The binder covers a helical surface of an SB domain-containing protein from Mortierellaceae, where aromatic and small side chains lie beside a pair of glutamates. Structures and binding effects here are model predictions, and experiments might show otherwise.

Target: MSSSQQPSDLSQQQQNRYPTPSNFGLSTQQLTPQQAQLYTKLQTALLEFNTASSREMDNLVNVNKQLNDAENRTKAELLSLRDLSTKIQHNIVTLNRCTEQLNVKIEQIRTWPEEPVDEIICGSSVVHNQLFELVAEEIAIEDTIYYLDQALSQDKVELNAYMKHVRNLSREQFMKKSLIKKVKTQLGHVE

Starting binder: GDDDDDDDDDDDDDKKKKIKSFYFPIYLIFYEIVEKAHHKAEQAFSRFLQNDDDDDDSDEDLREFIRAAKAEFRAARGLFLIAERLLKR

Modelled complex:
Amino acid sequence: MSSSQQPSDLSQQQQNRYPTPSNFGLSTQQLTPQQAQLYTKLQTALLEFNTASSREMDNLVNVNKQLNDAENRTKAELLSLRDLSTKIQHNIVTLNRCTEQLNVKIEQIRTWPEEPVDEIICGSSVVHNQLFELVAEEIAIEDTIYYLDQALSQDKVELNAYMKHVRNLSREQFMKKSLIKKVKTQLGHVE
Amino acid sequence: GDDDDDDDDDDDDDKKKKIKSFYFPIYLIFYEIVEKAHHKAEQAFSRFLQNDDDDDDSDEDLREFIRAAKAEFRAARGLFLIAERLLKR
Repeated sequence: MSSSQQPSDLSQQQQNRYPTPSNFGLSTQQLTPQQAQLYTKLQTALLEFNTASSREMDNLVNVNKQLNDAENRTKAELLSLRDLSTKIQHNIVTLNRCTEQLNVKIEQIRTWPEEPVDEIICGSSVVHNQLFELVAEEIAIEDTIYYLDQALSQDKVELNAYMKHVRNLSREQFMKKSLIKKVKTQLGHVE
Repeated sequence: GDDDDDDDDDDDDDKKKKIKSFYFPIYLIFYEIVEKAHHKAEQAFSRFLQNDDDDDDSDEDLREFIRAAKAEFRAARGLFLIAERLLKR
């Protein structure tokens, strides 16, 4: 009966944790078939438990790592949102302050200001400001000629009036362009 | 190390905030000046077109257009210079 099973299960377990210290000639055939079958079932169940327990432990370690990573990402997102909220609140305060300053400036400029650009450019030298004024005048004349051209093409101005004004404006523009060249040379701009 | 970099960044942010707080209201004012100058130029040219060509008021209306166009260009350049300061920092 016991010889039909491999009664050397204890000696073949590869673990060799069970020494065979007193098996001096004793037969391993003392296991009944029912005992050998039970022993095999217990060993199989133990192996399955150890395998399942190891897999569950690995899964718990991995889940814990994922939870820690998620917590760190959530903390970083909260800090980023707080920083954004602070910037938005600062922008709101700045816009309110600018609105108040704008209202004050509007009252100061209700008359047509002819020189506000000069105050903005006061980092420029006096000669650079003079050059800018000449360029502004030259461009204004060019715009005037453009408007006169459009008015002629729309029959809103007579040809004789058009020619009179364009001739005078073109002469003035030529004089402005010549003076602009002289001032550029004085500033060290060549040609 | 990292603390030194954070301190330097904080100082630069404060300077940028002061620049924006100073120039943005002036930017809005110059934007309004450009719009007013443009409107004044349009009105002056419309009067020029409606006047008799031999009238002294016709010549003055054209000169008013030139002055308003000059004012518009001056304000538009000021607007551009302020926008450069706001965008650069």

Residues numbered below 90 belong to the two-helix binder, and those above 100 to the target. Each candidate is made from the working design, initially the starting binder, and its changes carry forward only if it is superior.

Leu28Lys/Ala69Leu alters a leucine without a steady target partner and an alanine resting on Ala140. The candidate is far inferior by the score, and no reliable complex is predicted. Leucine may crowd Ala140, or the new lysine may disturb the binder's fold.

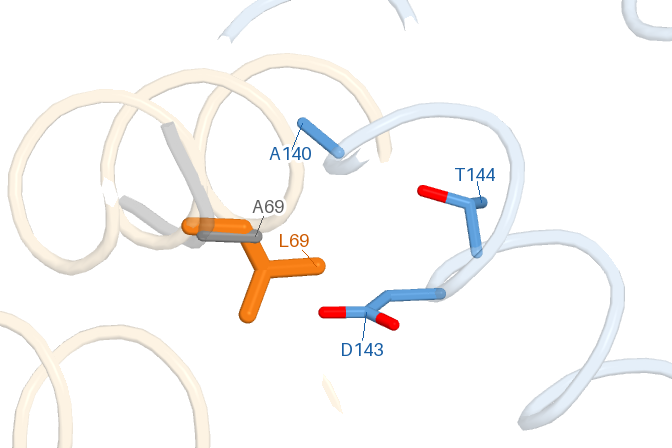
Ala69Leu, overlaid on the earlier pose near Ala140, Asp143 and Thr144, with the old side chain gray, the new one orange and target residues blue. Dashes in these pictures mark polar contacts in a single prediction; only those that persist from model to model count as bonds in the text.

In Ala37Met/Phe65Trp, the alanine has no lasting contact, while the phenylalanine lies against Thr144 and Tyr147. By the score, this pair is far inferior. The binder cannot be placed with confidence, perhaps because tryptophan's larger ring does not fit there.

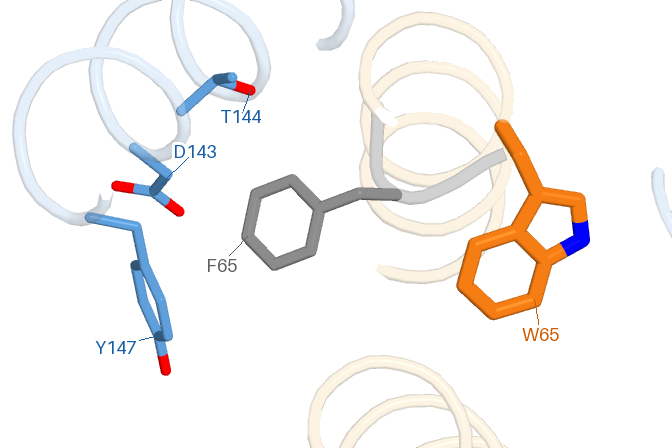
Phe65Trp, overlaid on the earlier pose near Thr144 and Tyr147.

Glu32Gln/Phe45Met replaces an unengaged glutamate and a ring touching Tyr147, Leu148 and Ala151. The result is inferior, with an uncertain binding position. Flexible methionine may cover this nonpolar patch less well than a flat ring.

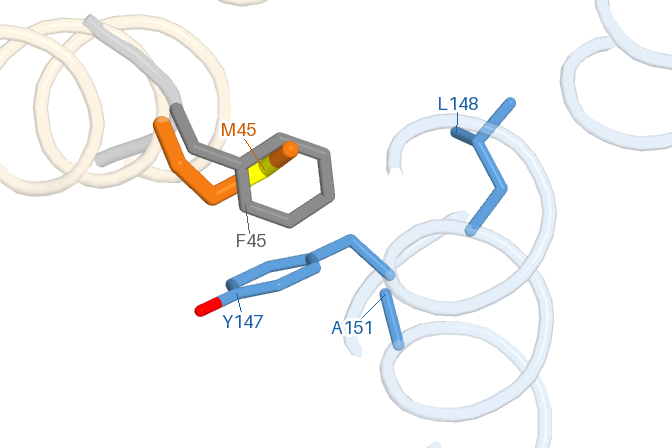
Phe45Met, overlaid on the earlier pose near Tyr147, Leu148 and Ala151.

Pro25Glu/Phe65Pro changes a proline with no steady contact and the ring beside Thr144 and Tyr147. It proves far inferior and yields no dependable pose. Proline at 65 removes both the ring and a backbone hydrogen-bond donor, probably distorting the second helix.

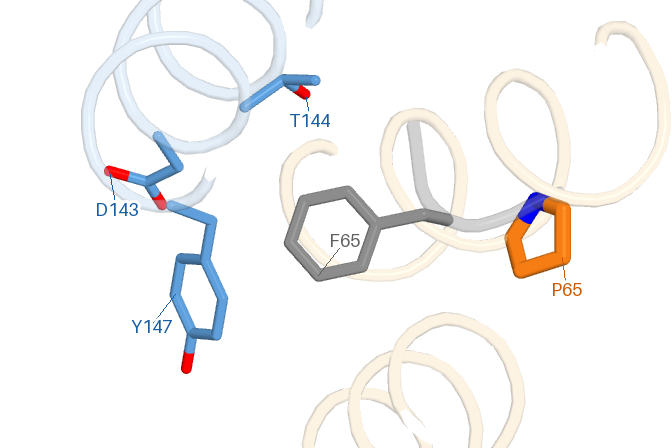
Phe65Pro, overlaid on the earlier pose near Thr144 and Tyr147.

With Lys17Glu/Arg74Phe, the lysine has no regular partner, whereas the arginine touches Phe132 and forms a salt bridge with Glu133. The score places this candidate as far inferior. Its contacts are unresolved, but phenylalanine cannot pair with Glu133, a plausible cost.

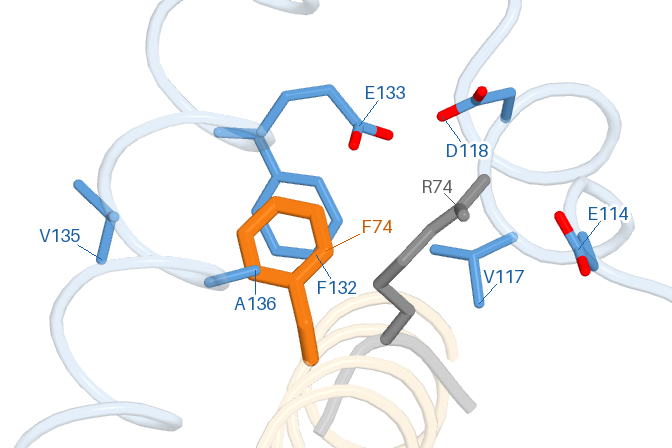
Arg74Phe, overlaid on the earlier pose near Phe132 and Glu133.

Phe73His/Gly78Ser replaces a ring lying on Phe132, Ala136 and Ile139, and a glycine grazing Ile120. This candidate is superior by the score and becomes the working design. His73 keeps Ala136 and Ile139, and Ser78 hydrogen-bonds to the Ile120 backbone. The binder shifts, bringing Phe22 onto Lys105 and Ile109, and Tyr23 onto Ile120. The new bond and wider footprint may both help, though neither change is tested alone.

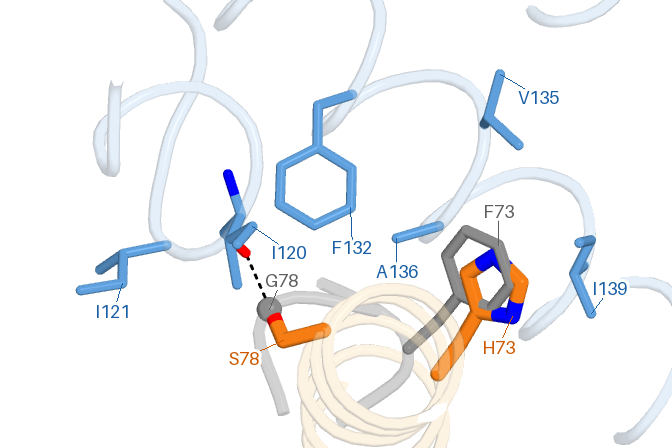
Phe73His/Gly78Ser with Ile120, Phe132, Ala136 and Ile139.

Ile33Arg/Arg74Lys alters an isoleucine lacking steady contact and the arginine paired with Glu133. The result is superior, and both changes are kept. Lys74 preserves the salt bridge and adds Ala136, while Arg33 only brushes Trp112 and Glu114. As the pose moves again, Phe22 disengages, Ile29 meets Ile109 and Arg110, and Phe30 meets Val117. Keeping the charge at 74 while reseating the first helix may explain the gain.

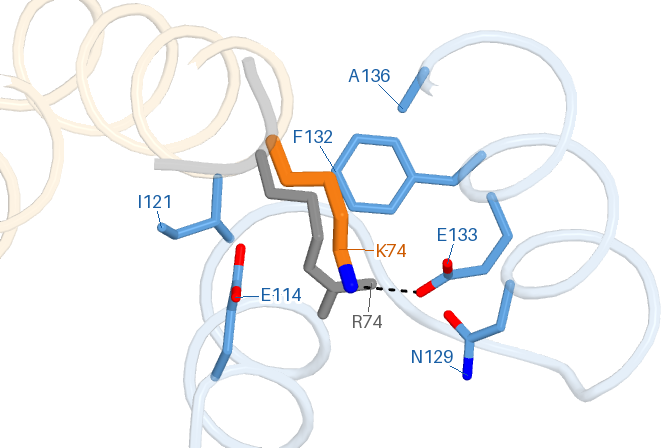
Arg74Lys with Phe132, Glu133 and Ala136.

Arg77Met/Arg85Leu removes two arginines, the first resting on Phe132, the second touching Ile121 and hydrogen-bonding to its backbone. By the score, the candidate is comparable to the working design. Met77 reaches Val135 and Ala136 as well as Phe132, but Leu85 loses hold of the target, so gains and losses may cancel.

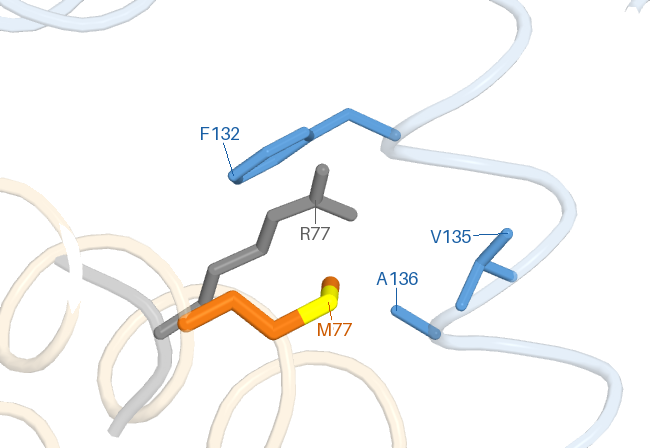
Arg77Met with Phe132, Val135 and Ala136.

In Ile29Thr/Lys70Arg, the isoleucine sits against Ile109 and Arg110, and the lysine touches Ala136 while bridging Glu133 and Glu137. This pair is inferior. The binder shifts, Thr29 makes no steady contact, Phe30 leaves Val117, and Arg70 keeps a salt bridge only to Glu133. Either the lost nonpolar packing or the lost charge pair could be responsible.

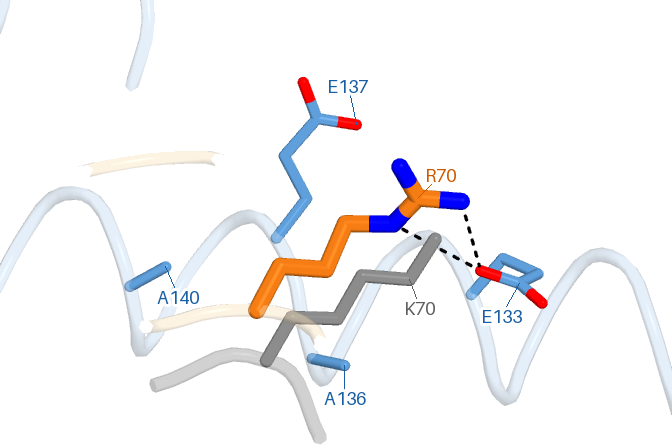
Lys70Arg with Glu133, Ala136 and Glu137.

Phe45Leu/Arg85Phe changes the ring on Tyr147, Leu148 and Ala151, and the arginine bonded to Ile121. It is far inferior by the score, with no trustworthy placement. Since Arg85 is replaced without evident cost in an earlier pair, suspicion falls on losing Phe45, although phenylalanine at 85 could also interfere.

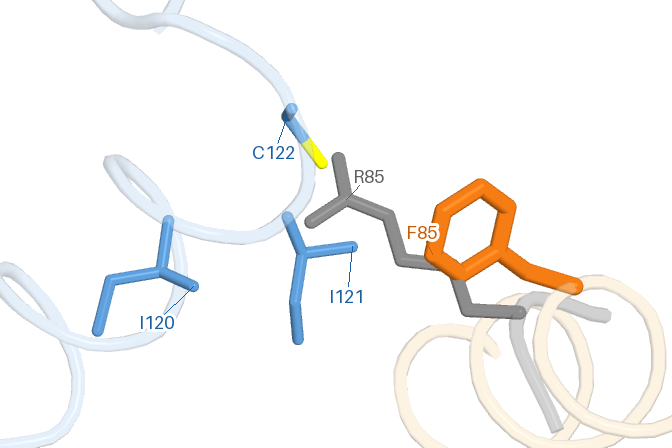
Arg85Phe, overlaid on the earlier pose near Ile120, Ile121 and Cys122.

Arg33Ile/Phe65Ala reverts the arginine skimming Trp112 and Glu114 and truncates the ring on Thr144 and Tyr147. The outcome is far inferior, and the pose is undetermined. Earlier designs are modelled in place with Ile33, so a cavity at 65 is the likelier cause.

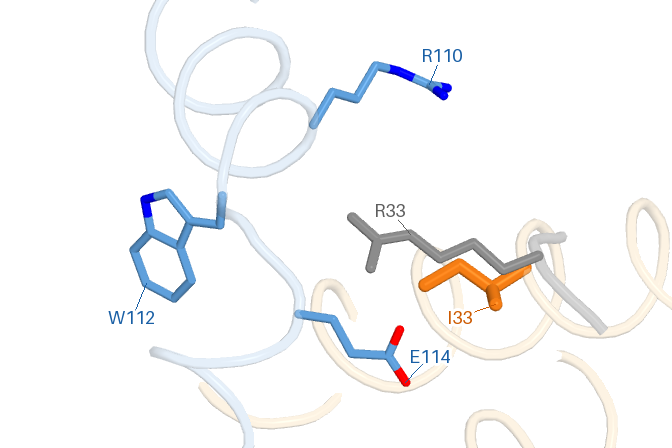
Arg33Ile, overlaid on the earlier pose near Arg110, Trp112 and Glu114.

Val34Ala/Arg77Met replaces a valine without a steady partner and the arginine on Phe132. The score is essentially unchanged. Ala34 stays unengaged, and Met77 touches Phe132 and Ala136. Both candidates carrying this methionine suggest that position 77 can do without a charge.

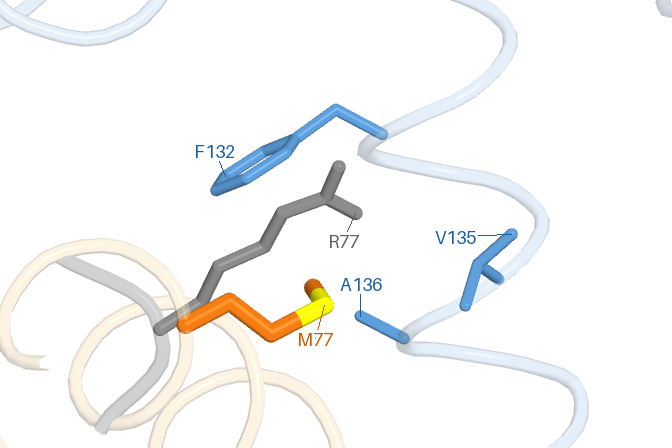
Arg77Met beside Phe132, Val135 and Ala136.

Phe22Tyr/Phe65His alters one ring that no longer holds the target and another set against Thr144 and Tyr147. By the score it is far inferior, and no convincing complex emerges. Histidine, though aromatic, may be too small and polar for position 65.

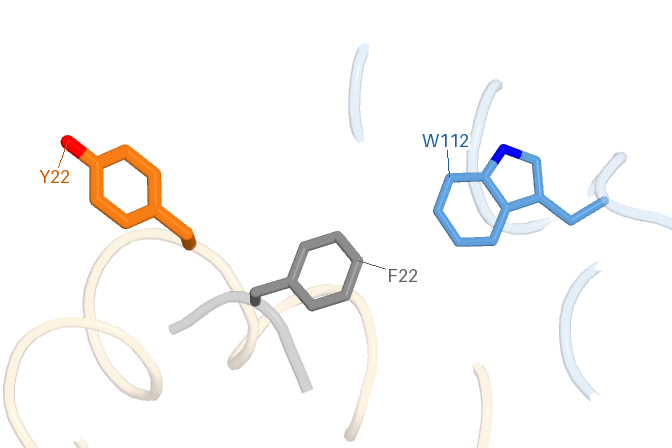
Phe22Tyr, overlaid on the earlier pose near Trp112.

Lys17Leu/Ala69Lys changes the unpartnered lysine and the alanine on Ala140. The candidate is superior and becomes the working design. Leu17 makes no steady contact, but Lys69 reaches Tyr147 as well as Ala140. Glu42 gains a hydrogen bond to Tyr147, while Arg85 loses its packing against Ile121. Lysine's slender, flexible chain may fit where branched leucine does not, though the accompanying changes cloud that comparison.

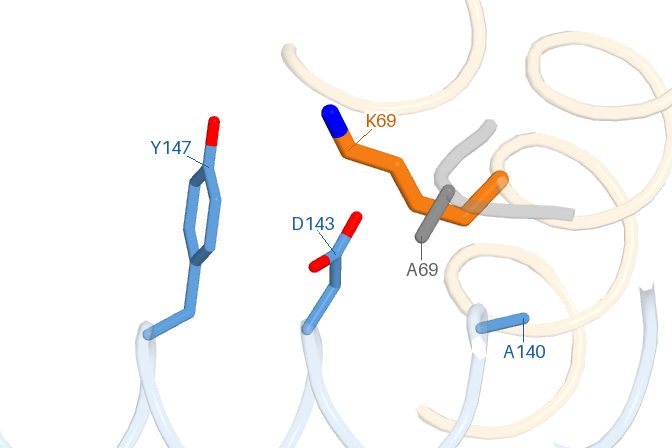
Ala69Lys with Ala140, Asp143 and Tyr147.

Phe22Arg/Asp59Glu replaces the disengaged ring and an aspartate at the fringe of His165. It is about level by the score and is not kept. Arg22 forms a salt bridge with Glu115, and Glu59 remains marginal. Asp53 now lies near the like-charged Glu158, which may offset the new pair.

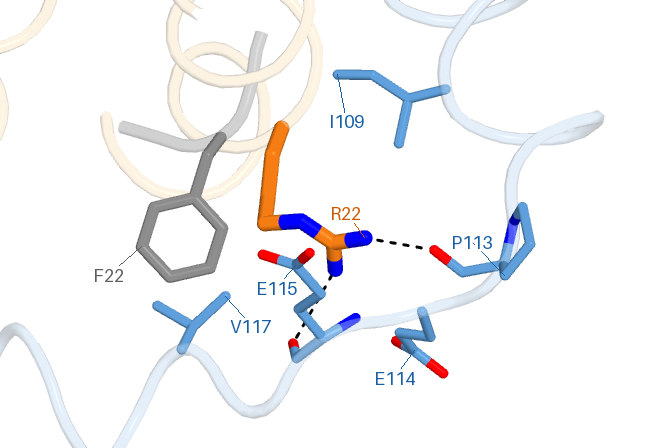
Phe22Arg near Glu114 and Glu115, with the old binder overlaid on the new pose.

The best design overall carries Lys17Leu/Ile33Arg/Ala69Lys/Phe73His/Arg74Lys/Gly78Ser. It is far superior to the start by the score, and its interface is predicted with confidence.

Final binder: GDDDDDDDDDDDDDKKLKIKSFYFPIYLIFYERVEKAHHKAEQAFSRFLQNDDDDDDSDEDLREFIRAKKAEHKAARSLFLIAERLLKR

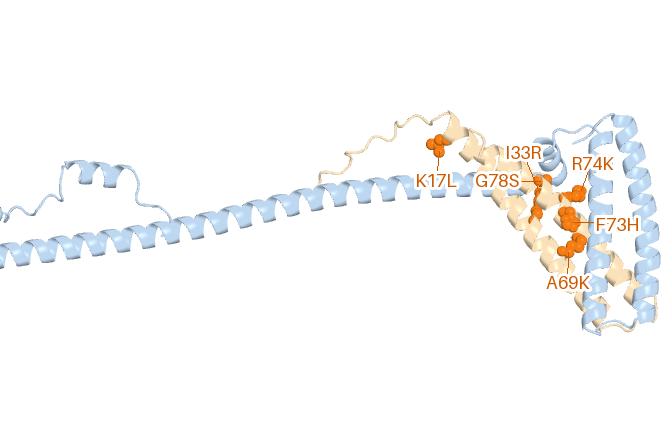
The final complex, with the target pale blue, the binder pale orange and side chains that differ from the start as orange spheres.

The predictions favor a nonpolar core with Phe45 on Tyr147, Leu148 and Ala151, and Phe65 on Thr144 and Tyr147, flanked by Phe48, Leu62 and Ile66. Beside it, they favor lysine at 69 reaching Tyr147, lysines at 70 and 74 facing the acidic Glu133 and Glu137 patch, and histidine at 73, which hydrogen-bonds to Asp143 in the final model. Nonpolar Pro25, Ile29 and Phe30 extend the interface over Ile109, Val117 and Ile121, while either arginine or methionine at 77 covers Phe132.

Although every change is tested in a pair, the predictions argue most consistently against replacing Phe65 or Phe45. More tentatively, they disfavor leucine at 69, arginine at 70, a small polar residue at 29 and loss of the positive charge at 74.